# Minibinder mutations against NADH-quinone oxidoreductase subunit E

The target is NADH-quinone oxidoreductase subunit E from Candidatus Izimaplasma.

Target sequence: MILSEVLKKYPQQKDYLLEILIDVDKMKDDHYVSESEISRIADYLGTKESHICSVMSFYTLLSTEPRGKYIIQICKDVPCYLNDTFNVVDTVCDFLGVDMGGTTEDNLFSVEFTACIGCCDDAPAMRINDTTYNGLSKGKVITILEGYKEDIK

Starting binder sequence: SPHVRVVVGGNYSEAYRLFLRERVSEEDMMEFLRILAILLANEDYGKVESFELKSGRTMSVMIDKDENLHIVIQ

A model of the two together, with the target as the first chain:
Amino acid sequence: MILSEVLKKYPQQKDYLLEILIDVDKMKDDHYVSESEISRIADYLGTKESHICSVMSFYTLLSTEPRGKYIIQICKDVPCYLNDTFNVVDTVCDFLGVDMGGTTEDNLFSVEFTACIGCCDDAPAMRINDTTYNGLSKGKVITILEGYKEDIK
Amino acid sequence: SPHVRVVVGGNYSEAYRLFLRERVSEEDMMEFLRILAILLANEDYGKVESFELKSGRTMSVMIDKDENLHIVIQ
């Protein structure tokens, strides 16, 4: 269903491989492209599954394995020396009970490093799916993550 | 480092880790992925494609005939 809708947006041209992969990964709740979807994309574009897998080996943009519903991305380019008494990675990982690169047992969160997101002057920063949070403190991080964990209905 | 070279054989996770260490921006990583996808799709083995990073350095990308990925940042 999701894949069929994505493919309708693009002509059968190899140039659109990346856009197709990004749309599928982003629109699925578990944020990955399955083996069956890879096979269908390869057939649609007339390319090899192995080539698609090679493109997809970049962890922060695309995944061939299920990830959490909320992808927490911590910018590695943010200078830690601006706040050497506070570690965003340790705070997030300790609160969620996972290591960097891990996914929580309830499949709600995944944690990963990412490239610069343009918040260098308002460090530390993190992004959760499409929402960027900057000027972080330990308390602010915990408050943000509690908001995602606790759906008050 | 003024010259960085990586050879990645079919598993590009090392390229991502390189890009994090070298502070390659997300926008530049997207350009790399577009180049990679086109080189693979067209089977342009041995063809070197280059582009300028936001830092002013140049990234050069080539896939050899064994589909090993070669990246040079300088």

All structures and binding effects here are computational predictions, not experimental measurements.

## Round 1: F19E and L40M

Problem: How do F19E in the binder's first helix and L40M in its second compare with the starting design?

Solution: The predicted loss is large. Originally, F19 packs against target F58, while L40 rests on target H51 and hydrogen-bonds to it through the backbone. The variant has no reliable pose. Charged glutamate plausibly suits the phenyl ring poorly, though methionine may contribute. The starting binder remains the best design so far.

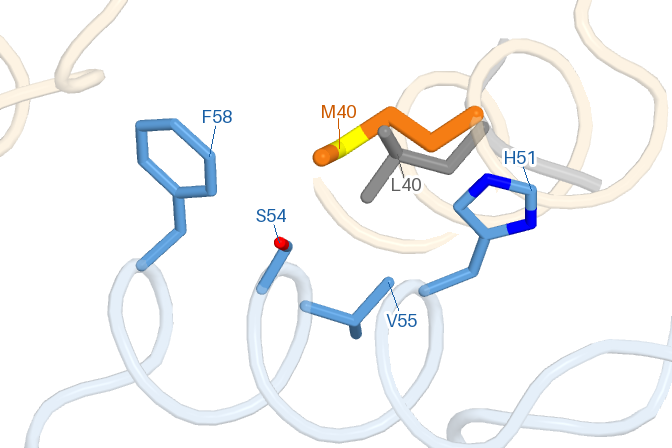
L40M near target H51, S54, V55 and F58, with the old side chain gray, the new one orange and target residues blue. Throughout, dashed lines are the polar contacts of just the one model drawn; some don't hold up in repeat predictions, and the text doesn't count them.

## Round 2: Y16F and L40I

Problem: What follows when Y16F removes a hydroxyl and L40I moves a side-chain branch toward the backbone?

Solution: The calculation disfavors the pair, and it is dropped. Y16 normally contacts target F58 and T60 and hydrogen-bonds to the target's F113 backbone. Phenylalanine lacks a side-chain donor, and isoleucine may fit differently against target H51, but uncertain docking leaves the cause open.

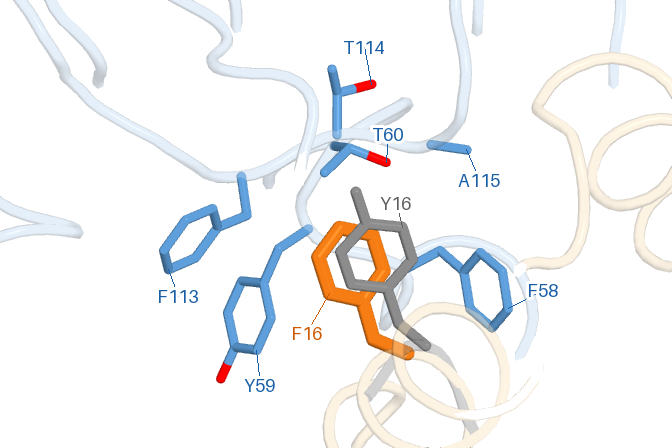
Y16F overlaid on the earlier pose, near target F58, T60 and F113.

## Round 3: M29Q and R34Y

Problem: How does the second helix respond to M29Q and R34Y?

Solution: The modelled interface deteriorates sharply, so neither is kept. M29 packs on target A115; R34 touches target L18 and forms a salt bridge with target E19. Added polarity at 29 or lost charge at 34 could matter, but no dependable structure emerges.

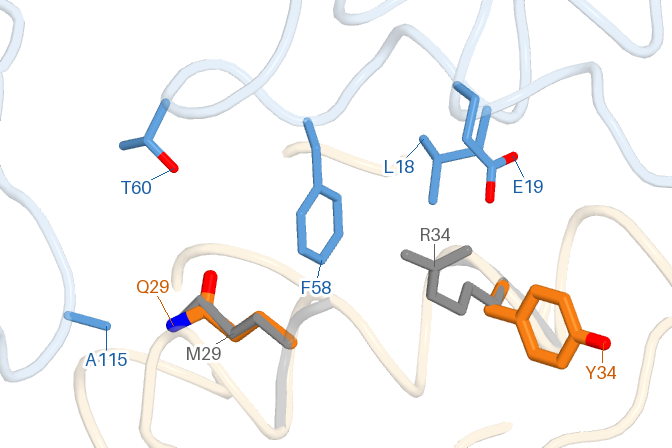
M29Q and R34Y overlaid on the earlier pose, near target L18, E19 and A115.

## Round 4: Y12H and E43H

Problem: What happens when Y12H and E43H put histidine into binder loops?

Solution: A predicted loss rules out this pair. Y12 lies against target S54, S57 and F58, while E43 pairs with target K48 and touches target H51. Histidine offers less surface than tyrosine and lacks glutamate's negative charge. Either might hurt; the new contacts are unresolved.

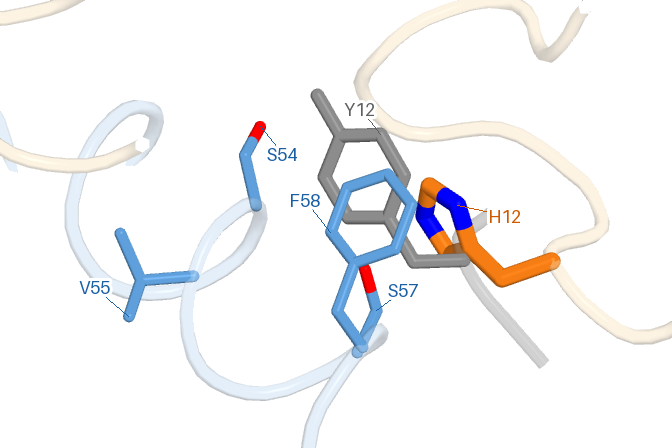
Y12H beside target S54, S57 and F58.

## Round 5: A37R and A41V

Problem: How do the larger side chains of A37R and A41V fare in the second helix?

Solution: They are predicted to be very damaging and are discarded. A37 grazes target L17 and V55, and A41 contacts target K14, partly through a backbone hydrogen bond. Crowding is possible, although the variant cannot be placed reliably.

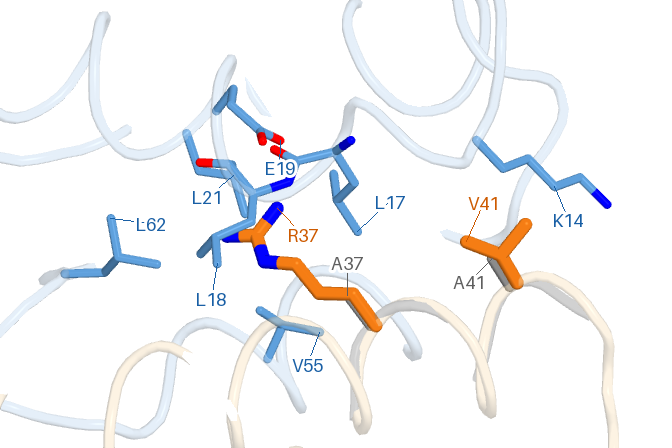
A37R and A41V overlaid on the earlier pose, near target K14, L17 and V55.

## Round 6: Y16H and E26R

Problem: What is the effect of a smaller ring, Y16H, with a charge reversal, E26R?

Solution: The pair is predicted to be tolerated, with little change, and is not adopted. H16 keeps target T60 but loses target F58 and the bond to F113. R26 packs against target R127, replacing a salt bridge with neighboring like charges. Neither original polar contact appears indispensable.

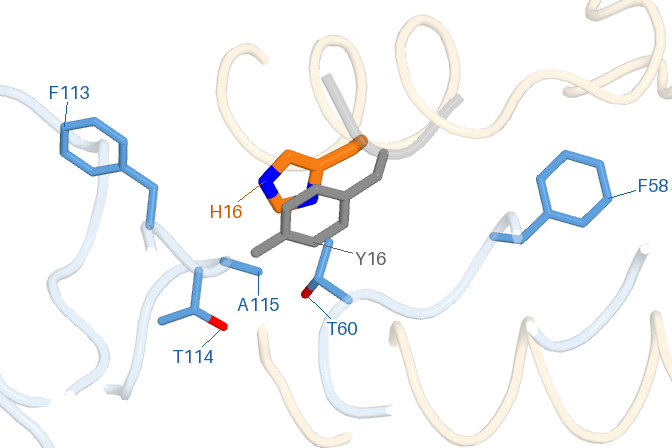
Y16H near target F58, T60 and F113.

## Round 7: M29F and E67H

Problem: How does M29F combine with E67H in the binder's fourth strand?

Solution: The calculation strongly disfavors them, and both are dropped. A rigid ring replaces the flexible methionine against target A115, and histidine replaces a glutamate hydrogen-bonded to target H51. Without a trustworthy pose, their effects cannot be separated.

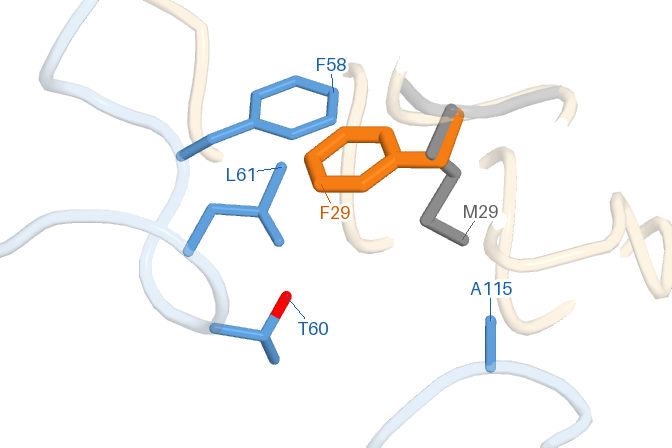
M29F overlaid on the earlier pose, near target T60, L61 and A115.

## Round 8: A15Y and M29V

Problem: What comes of enlarging one helical residue, A15Y, and shortening another, M29V?

Solution: Another large predicted loss leaves the starting design in place. Docking is uncertain, but tyrosine may crowd target F58, which A15 touches, and valine may miss target A115. Glutamine, phenylalanine and valine at 29 all accompany large losses, suggesting methionine fits well, though none is tested alone.

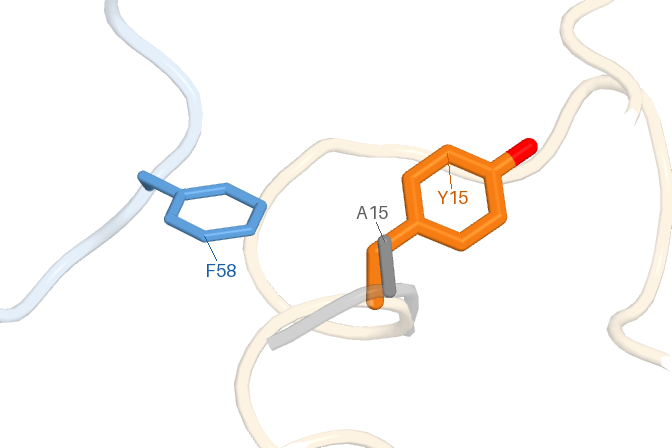
A15Y overlaid on the earlier pose beside target F58.

## Round 9: R34F and E43D

Problem: How do an aromatic substitution, R34F, and a shorter acid, E43D, perform?

Solution: The modelled interface deteriorates greatly, and the pair is set aside. Phenylalanine cannot reproduce R34's salt bridge to target E19, while aspartate may fall short of target K48. Both explanations are inferences, since the binder's position is unresolved.

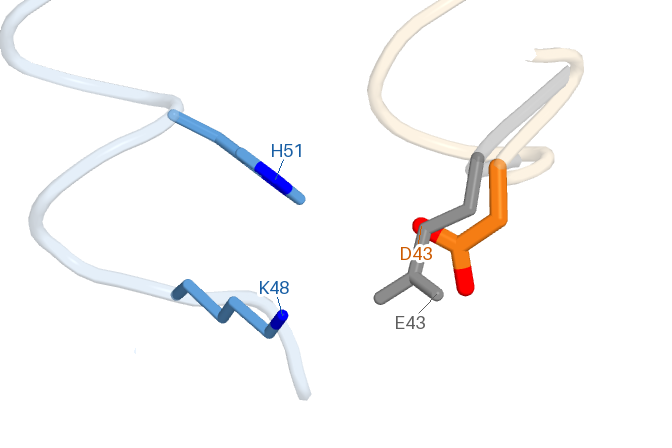
E43D overlaid on the earlier pose, near target K48 and H51.

## Round 10: L20V and L40M

Problem: What happens when L40M is paired with L20V in the first helix?

Solution: This combination is disfavored by the calculation and is not kept. L20 originally packs against target K76, and L40 against target H51; their replacements have no dependable placement. Every variant at 40 accompanies a loss, hinting that leucine's shape suits this spot.

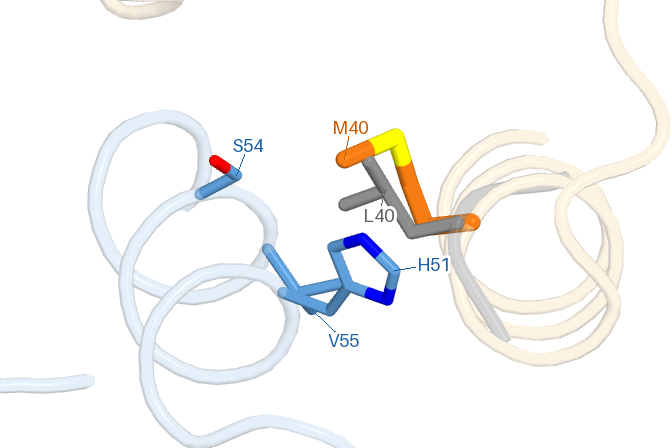
L40M near target H51, S54 and V55.

## Round 11: L33E and E43D

Problem: How does E43D fare alongside L33E in the second helix?

Solution: The result is a large predicted loss, so both are rejected. L33 sits among target L18, F58 and L61, a hydrophobic patch where burying a charge should be costly. However, the pose is uncertain, and E43D also features in round 9's loss.

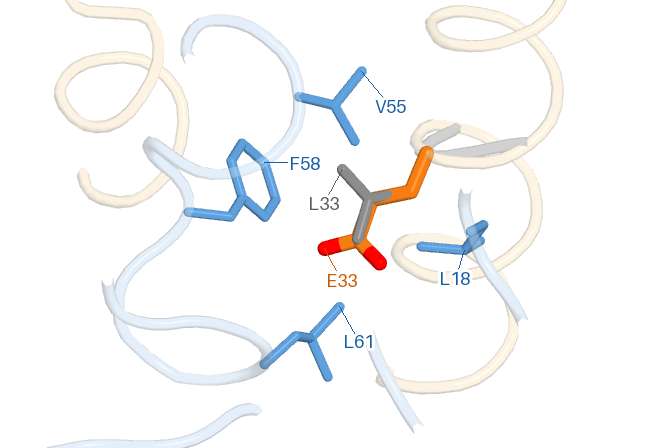
L33E overlaid on the earlier pose, near target L18, F58 and L61.

## Round 12: A15V and L33W

Problem: What does extra hydrophobic bulk from A15V and L33W do?

Solution: It is predicted to be damaging and is not retained. Both original residues touch target F58, so larger replacements might crowd it, though no reliable pose confirms this. With round 11, this suggests position 33 needs suitable size as well as hydrophobicity.

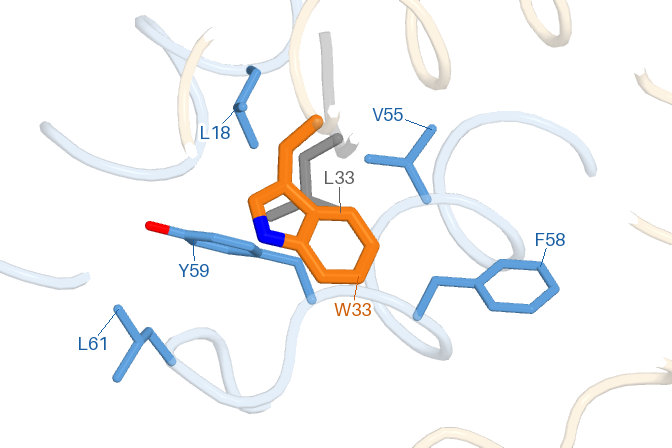
L33W near target L18, V55, F58 and L61.

## Round 13: E26Q and F32W

Problem: How do a neutral amide, E26Q, and a larger ring, F32W, affect the second helix?

Solution: The calculation is essentially indifferent, and the starting design stays. Q26 trades the salt bridge for hydrogen bonds to target T114 and R127 and packing on target A115 and I117. W32 keeps phenylalanine's contact with target F58. Target V55 switches partners from binder L36 to L33.

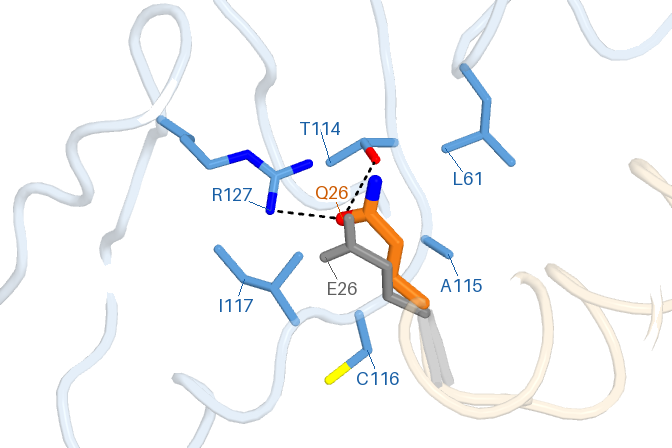
E26Q near target T114, A115, I117 and R127.

## Round 14: Y12L and L20K

Problem: What results from removing a ring, Y12L, and adding a charge, L20K?

Solution: The modelled interface deteriorates, and the pair is dropped. Leucine may cover target S54, S57 and F58 less well than tyrosine, while lysine brings like charge to the position touching target K76. Uncertain docking prevents blaming either.

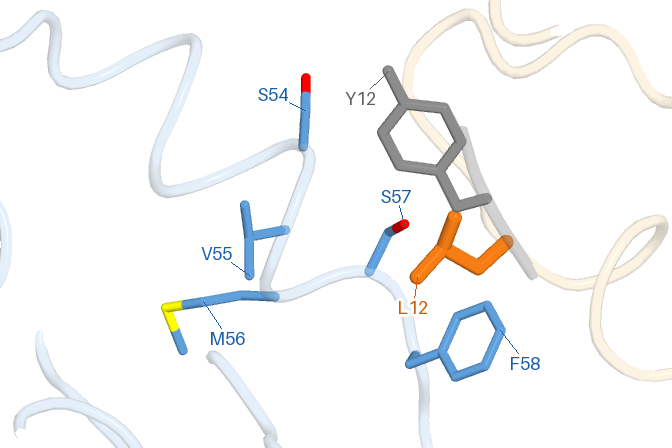
Y12L overlaid on the earlier pose, near target S54, S57 and F58.

## Round 15: E26Y and N42H

Problem: What follows when E26Y and N42H add rings at opposite ends of the second helix?

Solution: A large predicted gain makes this the best design so far, and both mutations carry forward. Y26 gives up the salt bridge, packs on target L61 and R127, and forms a backbone-to-backbone hydrogen bond with target C116. Where N42 only brushed target K14, H42 packs against it and hydrogen-bonds to target D15.

Better anchoring at both ends may outweigh the lost contacts of binder M30 with target I22 and L36 with target V55, and A41's lost bond to target K14. The credit cannot be divided.

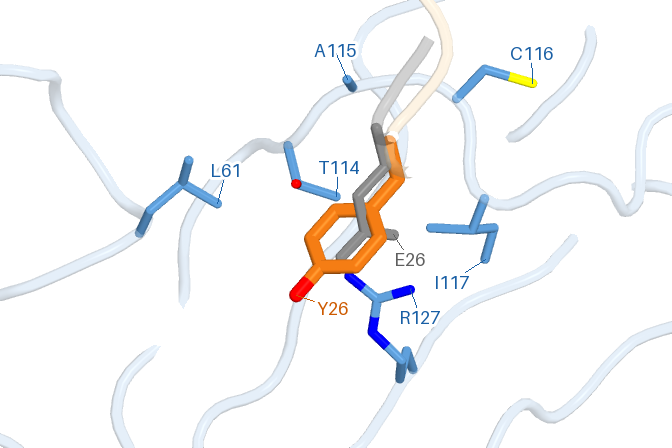
E26Y near target L61, C116 and R127.

## Round 16: L20R and L36F

Problem: How do L20R and L36F affect the binder carrying Y26 and H42?

Solution: The modelled interface improves, and both join the best design so far. R20 exchanges leucine's packing on target K76 and A115 for a salt bridge with target D77. F36 packs on target V55 and F58, plausibly filling space beside V55 that leucine hardly reached.

The pose also shifts: binder Y12 moves its hydrogen bond from target S57 to the S54 backbone, and binder Y16 from target F113 to the F58 backbone.

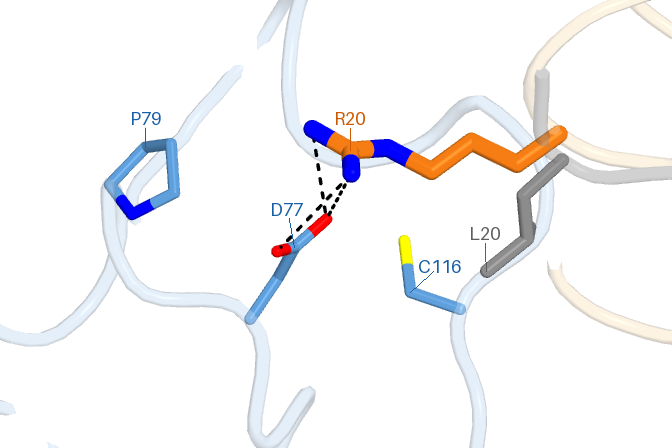
L20R with the old binder overlaid on the new pose, near target D77, P79 and C116.

## Round 17: R20K and M30A

Problem: What happens when R20K preserves a charge and M30A trims the second helix?

Solution: Together they are predicted to be advantageous, giving the best design so far. K20 loses the salt bridge to target D77 and finds no stable partner. A30 gives up methionine's packing on target Y59 and only skims target L18.

These losses do not explain the gain, but the accompanying shift might. Binder Y16 leaves target F58 and A115 to join M29 against target L62, while binder L33 gains target L18. Lysine at 20 also appears in round 14's loss, so context seems to matter.

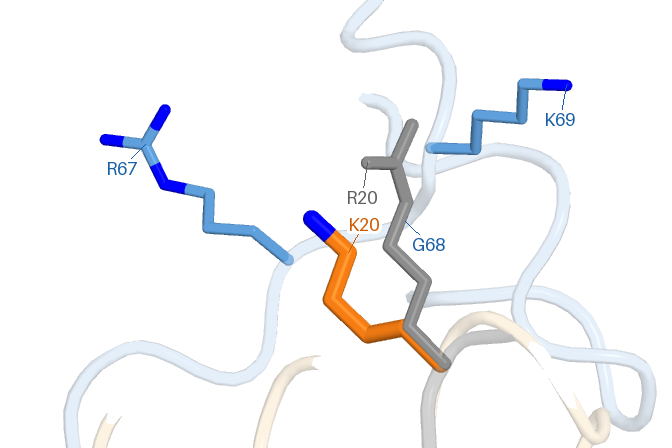
R20K with the old binder overlaid on the new pose, near target R67, G68 and K69.

## Round 18: Y16K and S25Y

Problem: How do Y16K and the loop mutation S25Y fare in this binder?

Solution: They are strongly disfavored by the calculation and are not kept. K16 touches target F58 instead of tyrosine's L61 and L62, while neither residue at 25 makes steady contact. As the pose shifts, binder M29 and L33 also lose target L62. Binder L40 and E67 gain hydrogen bonds to target H51, and E43 loses its own. The weakened hydrophobic packing may explain the result.

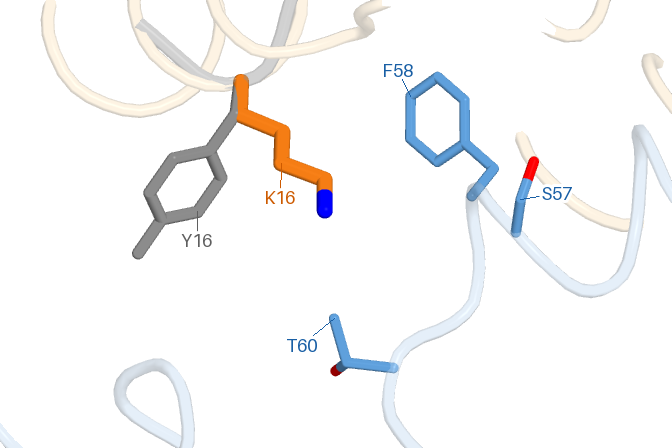
Y16K with the old binder overlaid on the new pose, near target S57, F58 and T60.

## Round 19: G9A and A41R

Problem: What do G9A in a loop and A41R in the second helix do?

Solution: The predicted loss is large, and neither is adopted. G9 lightly touches target S54; A41 packs on target K14 and bonds through its backbone to target T47. No reliable pose emerges. As with valine in round 5, extra bulk at 41 may crowd the site, though losing glycine's flexibility could also matter.

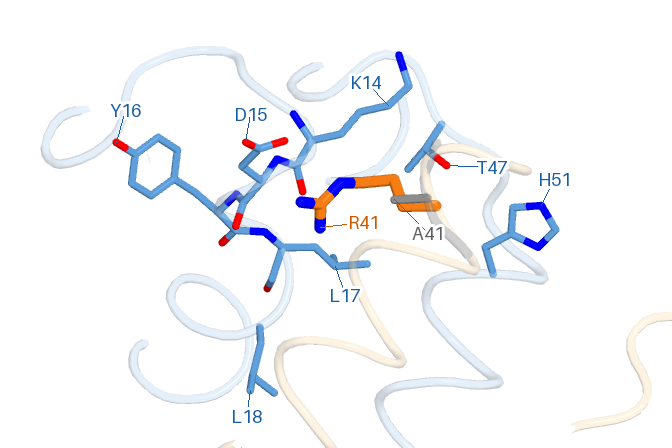
A41R overlaid on the earlier pose, near target K14, D15 and T47.

## The resulting design

The overall best comes from round 17 and carries L20K, E26Y, M30A, L36F and N42H. It shows a large predicted gain over the start, with a confidently modelled interface.

Final binder sequence: SPHVRVVVGGNYSEAYRLFKRERVSYEDMAEFLRIFAILLAHEDYGKVESFELKSGRTMSVMIDKDENLHIVIQ

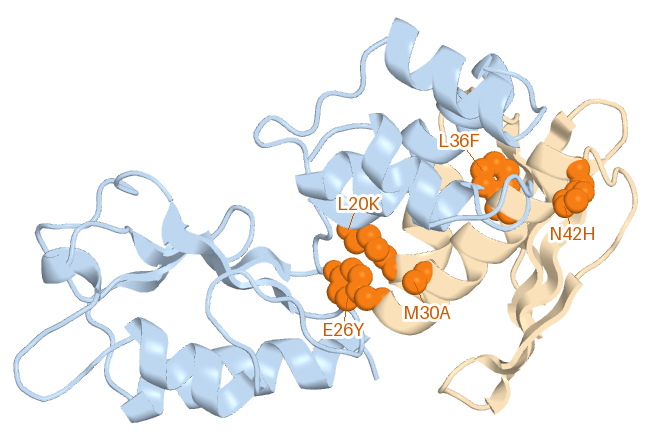
The final complex, with the target pale blue, the binder pale orange and side chains differing from the start as orange spheres.

## What this target wants from a binder

The predictions favor a hydrophobic surface around target F58, supplied by binder Y12, F19, F32, L33, F36 and L69. Binder Y16, F19, M29 and L33 cover target L62, while F36 and A37 meet target V55. Rings suit 12, 16, 19, 32 and 36, with medium-sized nonpolar chains at 29 and 33.

At the polar edge, they favor L40 against target H51, a small A41 beside target K14, H42 bonding to target D15, and E43 reaching target K48 and H51. Binder Y26 and K20 arrive in favored pairs but are not among the final interface contacts, and salt bridges from those positions appear dispensable.

The calculations argue against charge at 19, 33 or, in the final pose, 16; extra bulk at 15, 37 or 41; replacing M29 or L40; and shortening E43. Because every mutation is tested with a partner, these remain inferred preferences.